# Side-chain substitutions in a minibinder against a STAS/SEC14 domain-containing protein

The target is a STAS/SEC14 domain-containing protein from a Verrucomicrobiota bacterium.

Target sequence: MNSPDDSVGSKASRAISKSVPGPDFCVTIPLTDSWPGNHGGTLDDLMLDQIAEWLVDIEKASLPFKCFVDLSRLTTVAVRSRHVFEFARKRAEQFTGAEPVRTALFSEDWVAFGIACFYESLMENTLIEARAFRDLARAAKWLAIPVDVLTLKDFARASHWSHSWETFLKRSV

Starting minibinder, the first reference: SPELLHILRKMREFFKELLPKADLSGKDYASIQFLINFVKEIRDDSDDPDVKKAADEFIAVLEAA

Folding the sequences together gives this model.
Amino acid sequence: MNSPDDSVGSKASRAISKSVPGPDFCVTIPLTDSWPGNHGGTLDDLMLDQIAEWLVDIEKASLPFKCFVDLSRLTTVAVRSRHVFEFARKRAEQFTGAEPVRTALFSEDWVAFGIACFYESLMENTLIEARAFRDLARAAKWLAIPVDVLTLKDFARASHWSHSWETFLKRSV
Amino acid sequence: SPELLHILRKMREFFKELLPKADLSGKDYASIQFLINFVKEIRDDSDDPDVKKAADEFIAVLEAA
Repeated sequence: MNSPDDSVGSKASRAISKSVPGPDFCVTIPLTDSWPGNHGGTLDDLMLDQIAEWLVDIEKASLPFKCFVDLSRLTTVAVRSRHVFEFARKRAEQFTGAEPVRTALFSEDWVAFGIACFYESLMENTLIEARAFRDLARAAKWLAIPVDVLTLKDFARASHWSHSWETFLKRSV
Repeated sequence: SPELLHILRKMREFFKELLPKADLSGKDYASIQFLINFVKEIRDDSDDPDVKKAADEFIAVLEAA
């Protein structure tokens, strides 16, 4: 007996507008005290290593993507230079895309901005075009993304990547 | 390594331009000290005397703030 043509559409079609990463998606990383596992708004070596592994998982599932890192709300920066070098090396070696992609790192704080400048320079000859910014509007323009997408005012978008990150952390036992 | 020398020299020039224009506060000096220590780690981990010299030159720019 053949089913009539009244099948419900796939779950993917009903969920597309809410959560699916795609080629024009921007992964946003707001390093705040509400970012899961980020106690007190801290960027340290463990957080950096975990972000690297999480980005690889996203990359395998959804390529390519833009990336925006908001460092402006950190209260503590405790990364070692060797971990920044390892993060940069890992990102470059494990990136499987065929075309350049852009990562903007935004901070008004001097320490975080200085570290972002190191990352920008370490990535200079890679397919991941990284750039440090002190001005959010300039970061948005460089990413070719409306500035509203990069702010925490878009709770639904920030919540999506926070949930993806939290799921990753729980799996990394 | 030639890449690390380039990075250190580029950052020294960038901060040499930027720091005199900055309106630095007490917390900004603590942040600069963290960056100094970050660069000292690069210096101490390197066996290359050119890298050590470039790191020292960048540290001097940061310390002059």

All structures and changes in binding described here come from computation, and none has been checked by experiment.

## p.Lys10Leu + p.Asp28Tyr

What happens when two charged binder residues become uncharged? Predicted affinity is lower. In the reference, Lys10 on helix 1 grazes target Ser121 and Glu124, while Asp28 on helix 2 rests against target Trp110. The new design cannot be placed reliably, so the cause stays open.

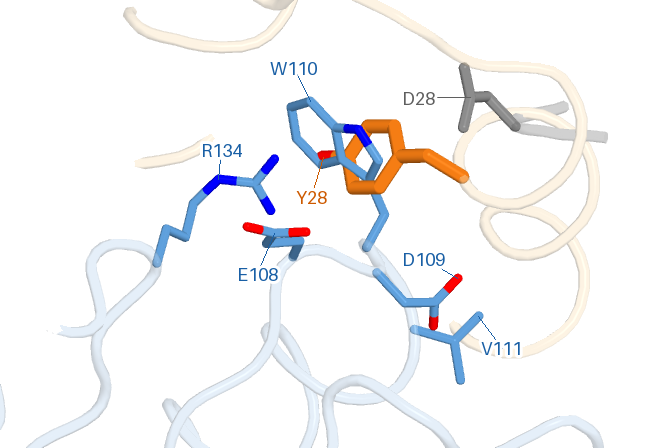
p.Asp28Tyr, overlaid on the reference pose near target Asp109, Trp110 and Val111, with the old side chain gray, the new one orange and target residues blue. Dashes in these pictures mark polar contacts in a single prediction; a bond that most other predictions lack is treated as absent in the text.

## p.Phe15Asp + p.Ser31Arg

What if each of these helices gains a charge? This lowers predicted affinity. Binder Phe15 ordinarily meets target Trp110 and Gly114, and Ser31 meets target Trp110 and Val111. No dependable pose emerges, but this largely nonpolar patch plausibly compensates poorly for burying a charge.

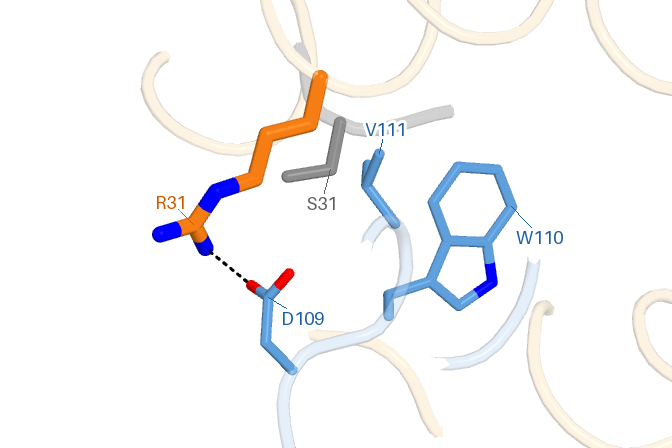
p.Ser31Arg beside target Asp109, Trp110 and Val111.

## p.Leu8Phe + p.Leu35Phe

How do two aromatic rings compare with leucines? Predicted affinity is about the same. Binder position 8 has no lasting target contact either way. On helix 2, Phe35 keeps leucine's contact with target Gly114 and adds Ile115. That gain may be offset as binder Asp28 approaches the like-charged target Asp109.

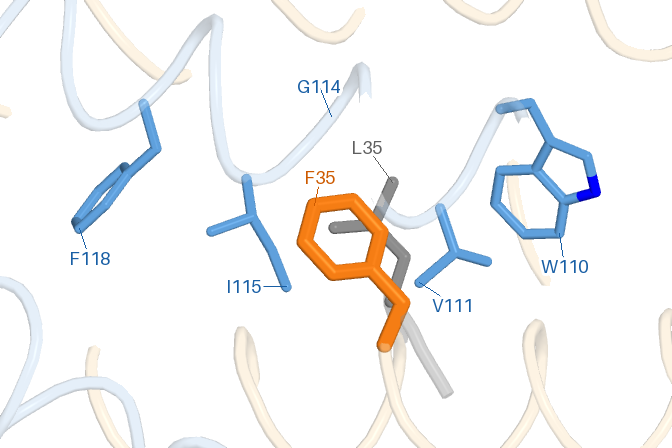
p.Leu35Phe near target Gly114 and Ile115.

## p.Leu18Tyr + p.Leu19Val

Does side-chain size matter late in helix 1? Here predicted affinity hardly moves. Binder Tyr18 lies against target Trp110 and Phe113, as leucine does. The shorter Val19 lets go of target Trp110, suggesting that this contact is dispensable.

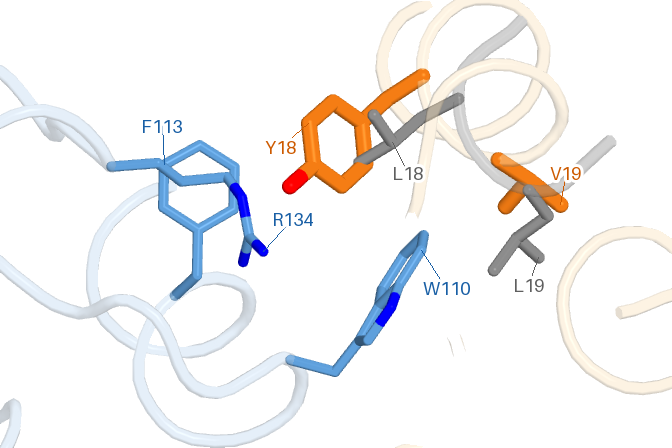
p.Leu18Tyr + p.Leu19Val beside target Trp110 and Phe113.

## p.Leu35Val + p.Ile42Thr

What comes of shortening two side chains on helix 2? The design has lower predicted affinity. Reference Leu35 covers target Gly114, and Ile42 sits against target Ser81, Phe85 and Phe118. The new arrangement is uncertain, though a reduced hydrophobic surface is a reasonable explanation.

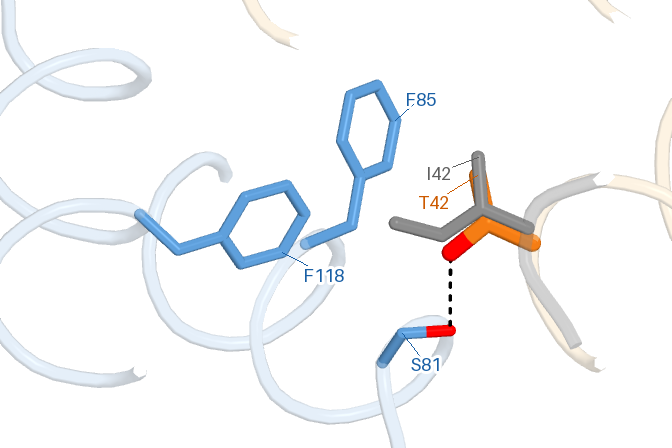
p.Ile42Thr near target Ser81, Phe85 and Phe118.

## p.Leu19Gln + p.Phe58Asn

And if polar amides replace hydrophobic residues on helices 1 and 3? Predicted affinity stays level. Binder Gln19 gives up leucine's contact with target Trp110, again suggesting a tolerant position. Neither residue at binder position 58 steadily engages the target.

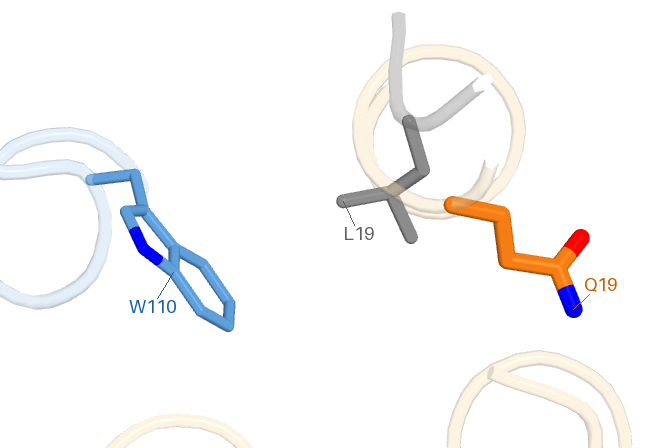
p.Leu19Gln beside target Trp110.

## p.Lys10Leu + p.Met11Tyr

How does the middle of helix 1 take a leucine and a tyrosine? Predicted affinity comes out lower. The reference's flexible Met11 fits against target Cys117 and Phe118, where a rigid ring may be too bulky. However, there is no trustworthy pose, and p.Lys10Leu could also be responsible.

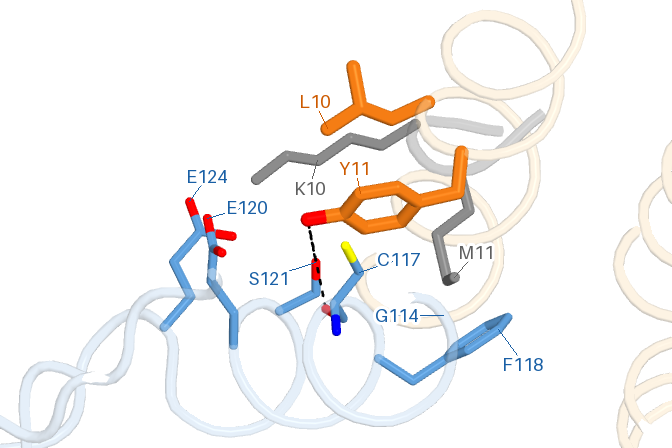
p.Lys10Leu + p.Met11Tyr near target Cys117, Phe118, Ser121 and Glu124.

## p.Met11Thr + p.Leu18Met

What about a smaller residue at binder position 11, with methionine at 18? There is little change in predicted affinity. Thr11 retains target Phe118 but loses Cys117, while Met18 retains target Trp110 but loses Phe113. Neither lost contact appears essential.

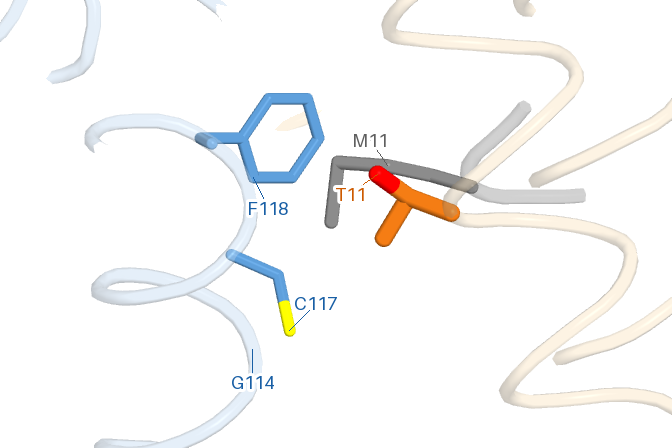
p.Met11Thr beside target Gly114, Cys117 and Phe118.

## p.Ile7Asn + p.Met11Phe

How do an amide and a ring fare on successive turns of helix 1? They give lower predicted affinity. Reference Ile7 touches target Phe118, Ser121 and Leu122, and the new design has no reliable placement. Crowding at binder position 11 would fit the tyrosine result, but polar Asn7 may contribute too.

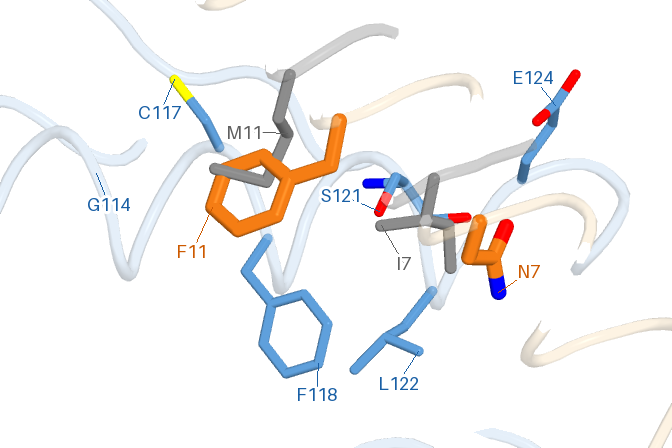
p.Ile7Asn + p.Met11Phe near target Cys117, Phe118, Ser121 and Leu122.

## p.Met11Ala + p.Leu18Met

What if binder side chain 11 shrinks to a methyl group, again alongside Met18? Predicted affinity is essentially unchanged. Ala11 still reaches target Phe118 and Met18 target Trp110, although their contacts with Cys117 and Phe113 go. A new salt bridge from binder Lys10 to target Glu120 may compensate.

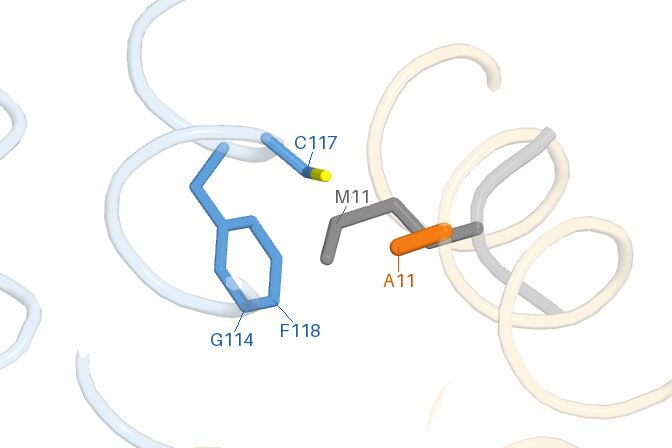
p.Met11Ala beside target Gly114, Cys117 and Phe118.

## p.Ile7Ser + p.Asp28Trp

Where does a smaller residue on helix 1 and a larger one on helix 2 leave us? At roughly the same predicted affinity. Binder Ser7 keeps target Phe118 and Leu122 and hydrogen-bonds to Ser121, so isoleucine's bulk seems unnecessary. Trp28 leans on target Trp110 as aspartate does.

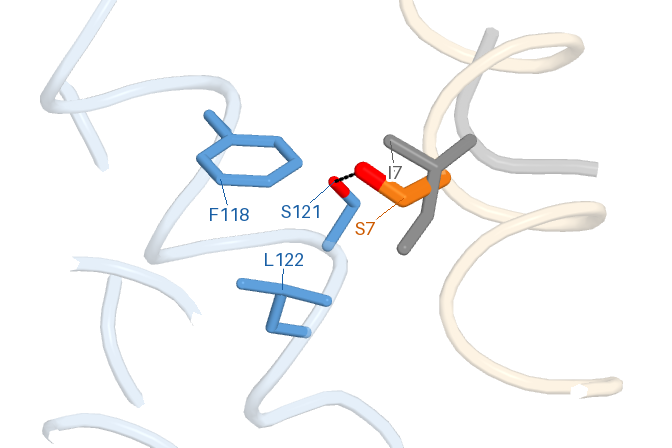
p.Ile7Ser near target Phe118, Ser121 and Leu122.

## p.Phe34Leu + p.Phe38Val

Can aliphatic residues stand in for the phenylalanines of helix 2? Predicted affinity is far lower. In the reference, still the starting design, Phe34 contacts target Val77 and Val111, and Phe38 nestles among target Ser81, Val84, Ile115 and Phe118. Smaller side chains probably underfill this surface, though no credible pose shows it and their effects cannot be separated.

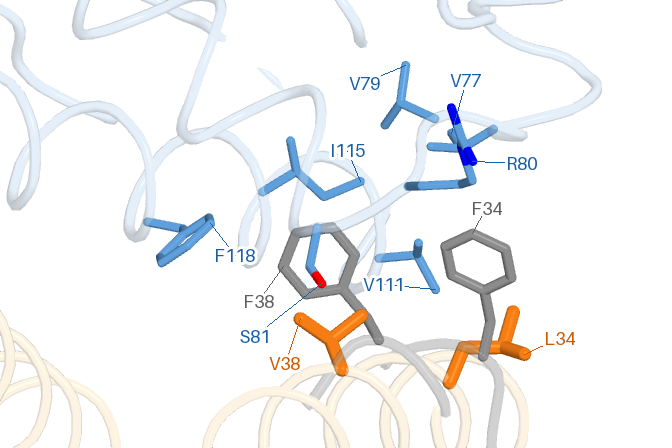
p.Phe34Leu + p.Phe38Val among target Val77, Ser81, Val111, Ile115 and Phe118.

## p.Glu13Lys + p.Phe34Trp

What follows from a charge reversal on helix 1 and a larger ring on helix 2? Predicted affinity is higher, and this design becomes the reference. Where binder Phe34 meets target Val77 and Val111, Trp34 reaches target Val77, Ala78, Val79 and Ile115. It also hydrogen-bonds to the Val79 backbone, which a phenyl ring cannot do. Binder position 13 makes no steady contact before or after, so tryptophan is the likelier cause, although it is not tested alone.

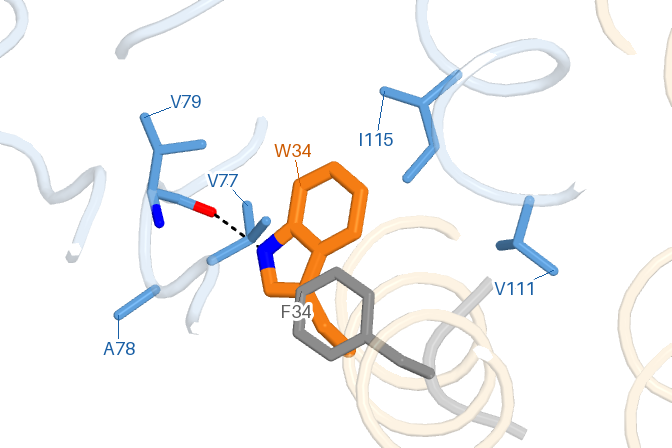
p.Phe34Trp beside target Val77, Ala78, Val79 and Ile115.

## p.Met11Leu + p.Lys27His

Do two fairly conservative substitutions register? They do, with predicted affinity lower than the new reference's. Binder Leu11 preserves methionine's contacts with target Cys117 and Phe118. On helix 2, Lys27 forms a salt bridge with target Asp109, touches Thr75 and hydrogen-bonds to the Leu74 backbone. The shorter, mostly neutral His27 keeps none of these, which may explain the decline.

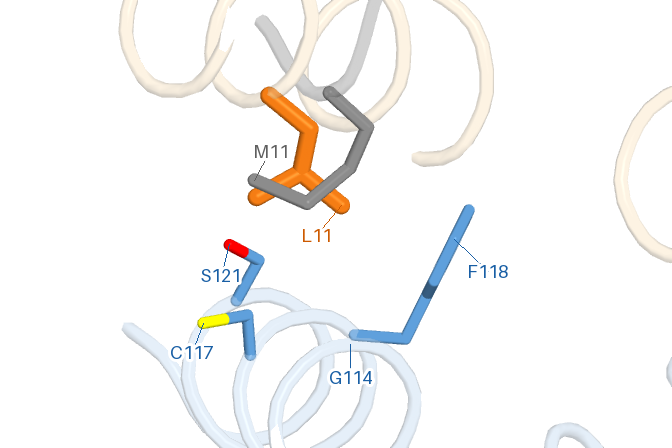
p.Met11Leu near target Cys117 and Phe118.

## p.Leu5Thr + p.Ile7Ala

What does trimming the start of helix 1 do? Predicted affinity is far higher, and both substitutions pass into the reference. Binder position 5 stays out of steady contact, while Ala7 meets target Phe118, Ser121 and Leu122 just as isoleucine does. But the binder shifts: its Glu3 gains a salt bridge to target Arg89, and its Leu4 settles against target Phe85 and Phe118. Small, helix-favoring alanine may allow this seating, though the result belongs to the pair.

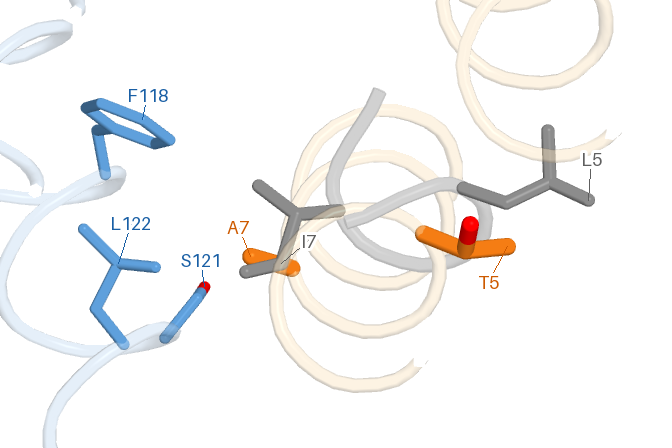
p.Leu5Thr + p.Ile7Ala with target Phe118, Ser121 and Leu122.

## p.Ser31Ala + p.Leu35Ile

What if helix 2 loses a hydroxyl and has a side-chain branch moved? The result is lower predicted affinity. Reference Ser31 hydrogen-bonds to target Asp109 and touches Trp110, while Leu35 lies on target Val111 and Gly114. Both replacements only skim the target. Alanine cannot supply that hydrogen bond, and branching near the backbone may suit position 35 poorly, consistent with the earlier valine design.

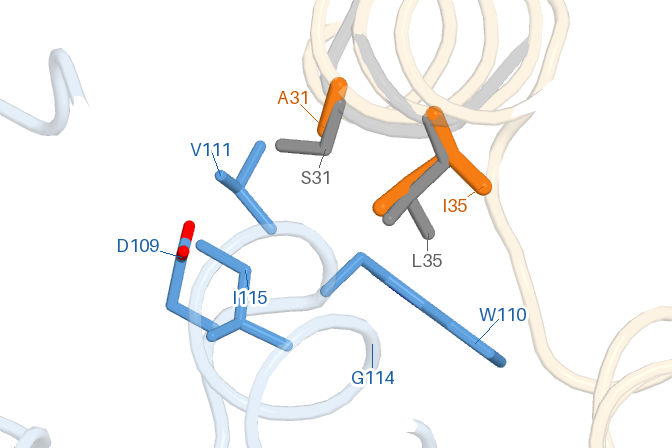
p.Ser31Ala + p.Leu35Ile near target Asp109, Trp110, Val111 and Gly114.

## p.Ala22Ile + p.Glu41Pro

How does the binder respond to isoleucine in a loop and proline in helix 2? Predicted affinity holds about steady, so the reference stands. Ile22 touches target Trp110 as alanine does. Pro41 loses glutamate's contact with target Arg80 and its hydrogen bonds to Ser81. New contacts from binder Phe38 to target Val79 and Arg80 may compensate, but do not explain why a usual helix breaker is tolerated.

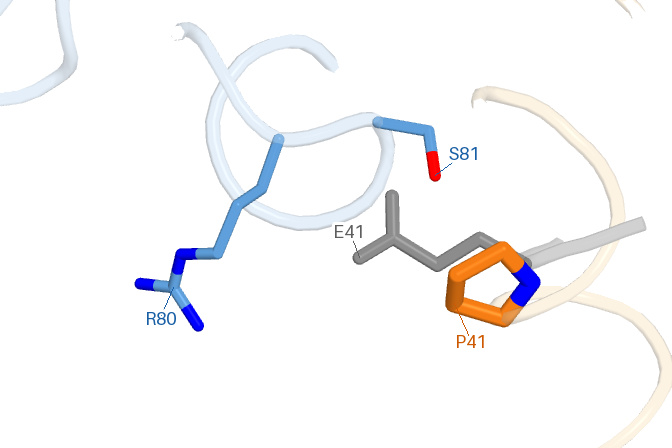
p.Glu41Pro beside target Arg80 and Ser81.

## What the target wants from a binder

The best design overall carries p.Leu5Thr + p.Ile7Ala + p.Glu13Lys + p.Phe34Trp, and its predicted affinity is far higher than the starting design's.

Its sequence: SPELTHALRKMRKFFKELLPKADLSGKDYASIQWLINFVKEIRDDSDDPDVKKAADEFIAVLEAA

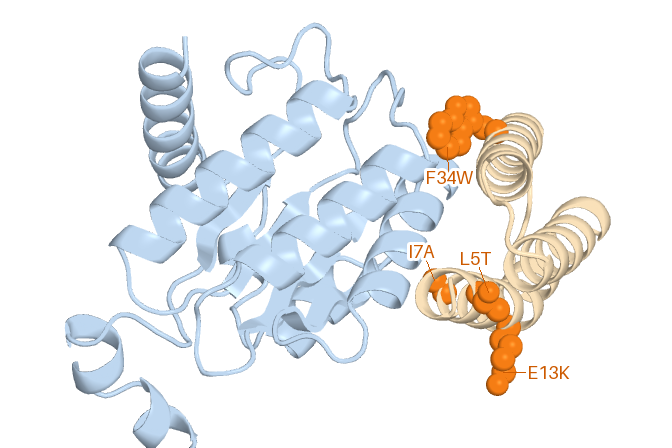
The whole final complex, with the target pale blue, the binder pale orange and side chains that differ from the start as orange spheres.

Since substitutions come in pairs, preferences at single positions are inferences. On binder helix 2, the predictions favor aromatic Trp34 and Phe38 over the nonpolar surface around target Ile115, supported by hydrophobic Leu35 and Ile42 and a hydrogen-bonding Ser31. On helix 1, they favor a small Ala7, with Leu4 and Met11 also facing target Phe118, and Phe15 against target Trp110. Around this core, binder Glu3, Lys10 and Asp45 pair with target Arg89, Glu124 and Arg82, respectively.

Binder positions 18, 19, 22 and 41 appear tolerant. The predictions argue against aromatic rings at 11, charges at 15 and 31 together, valine or isoleucine at 35, and replacing Lys10 or Lys27. Most strongly, they disfavor exchanging the rings at 34 and 38 together for smaller side chains.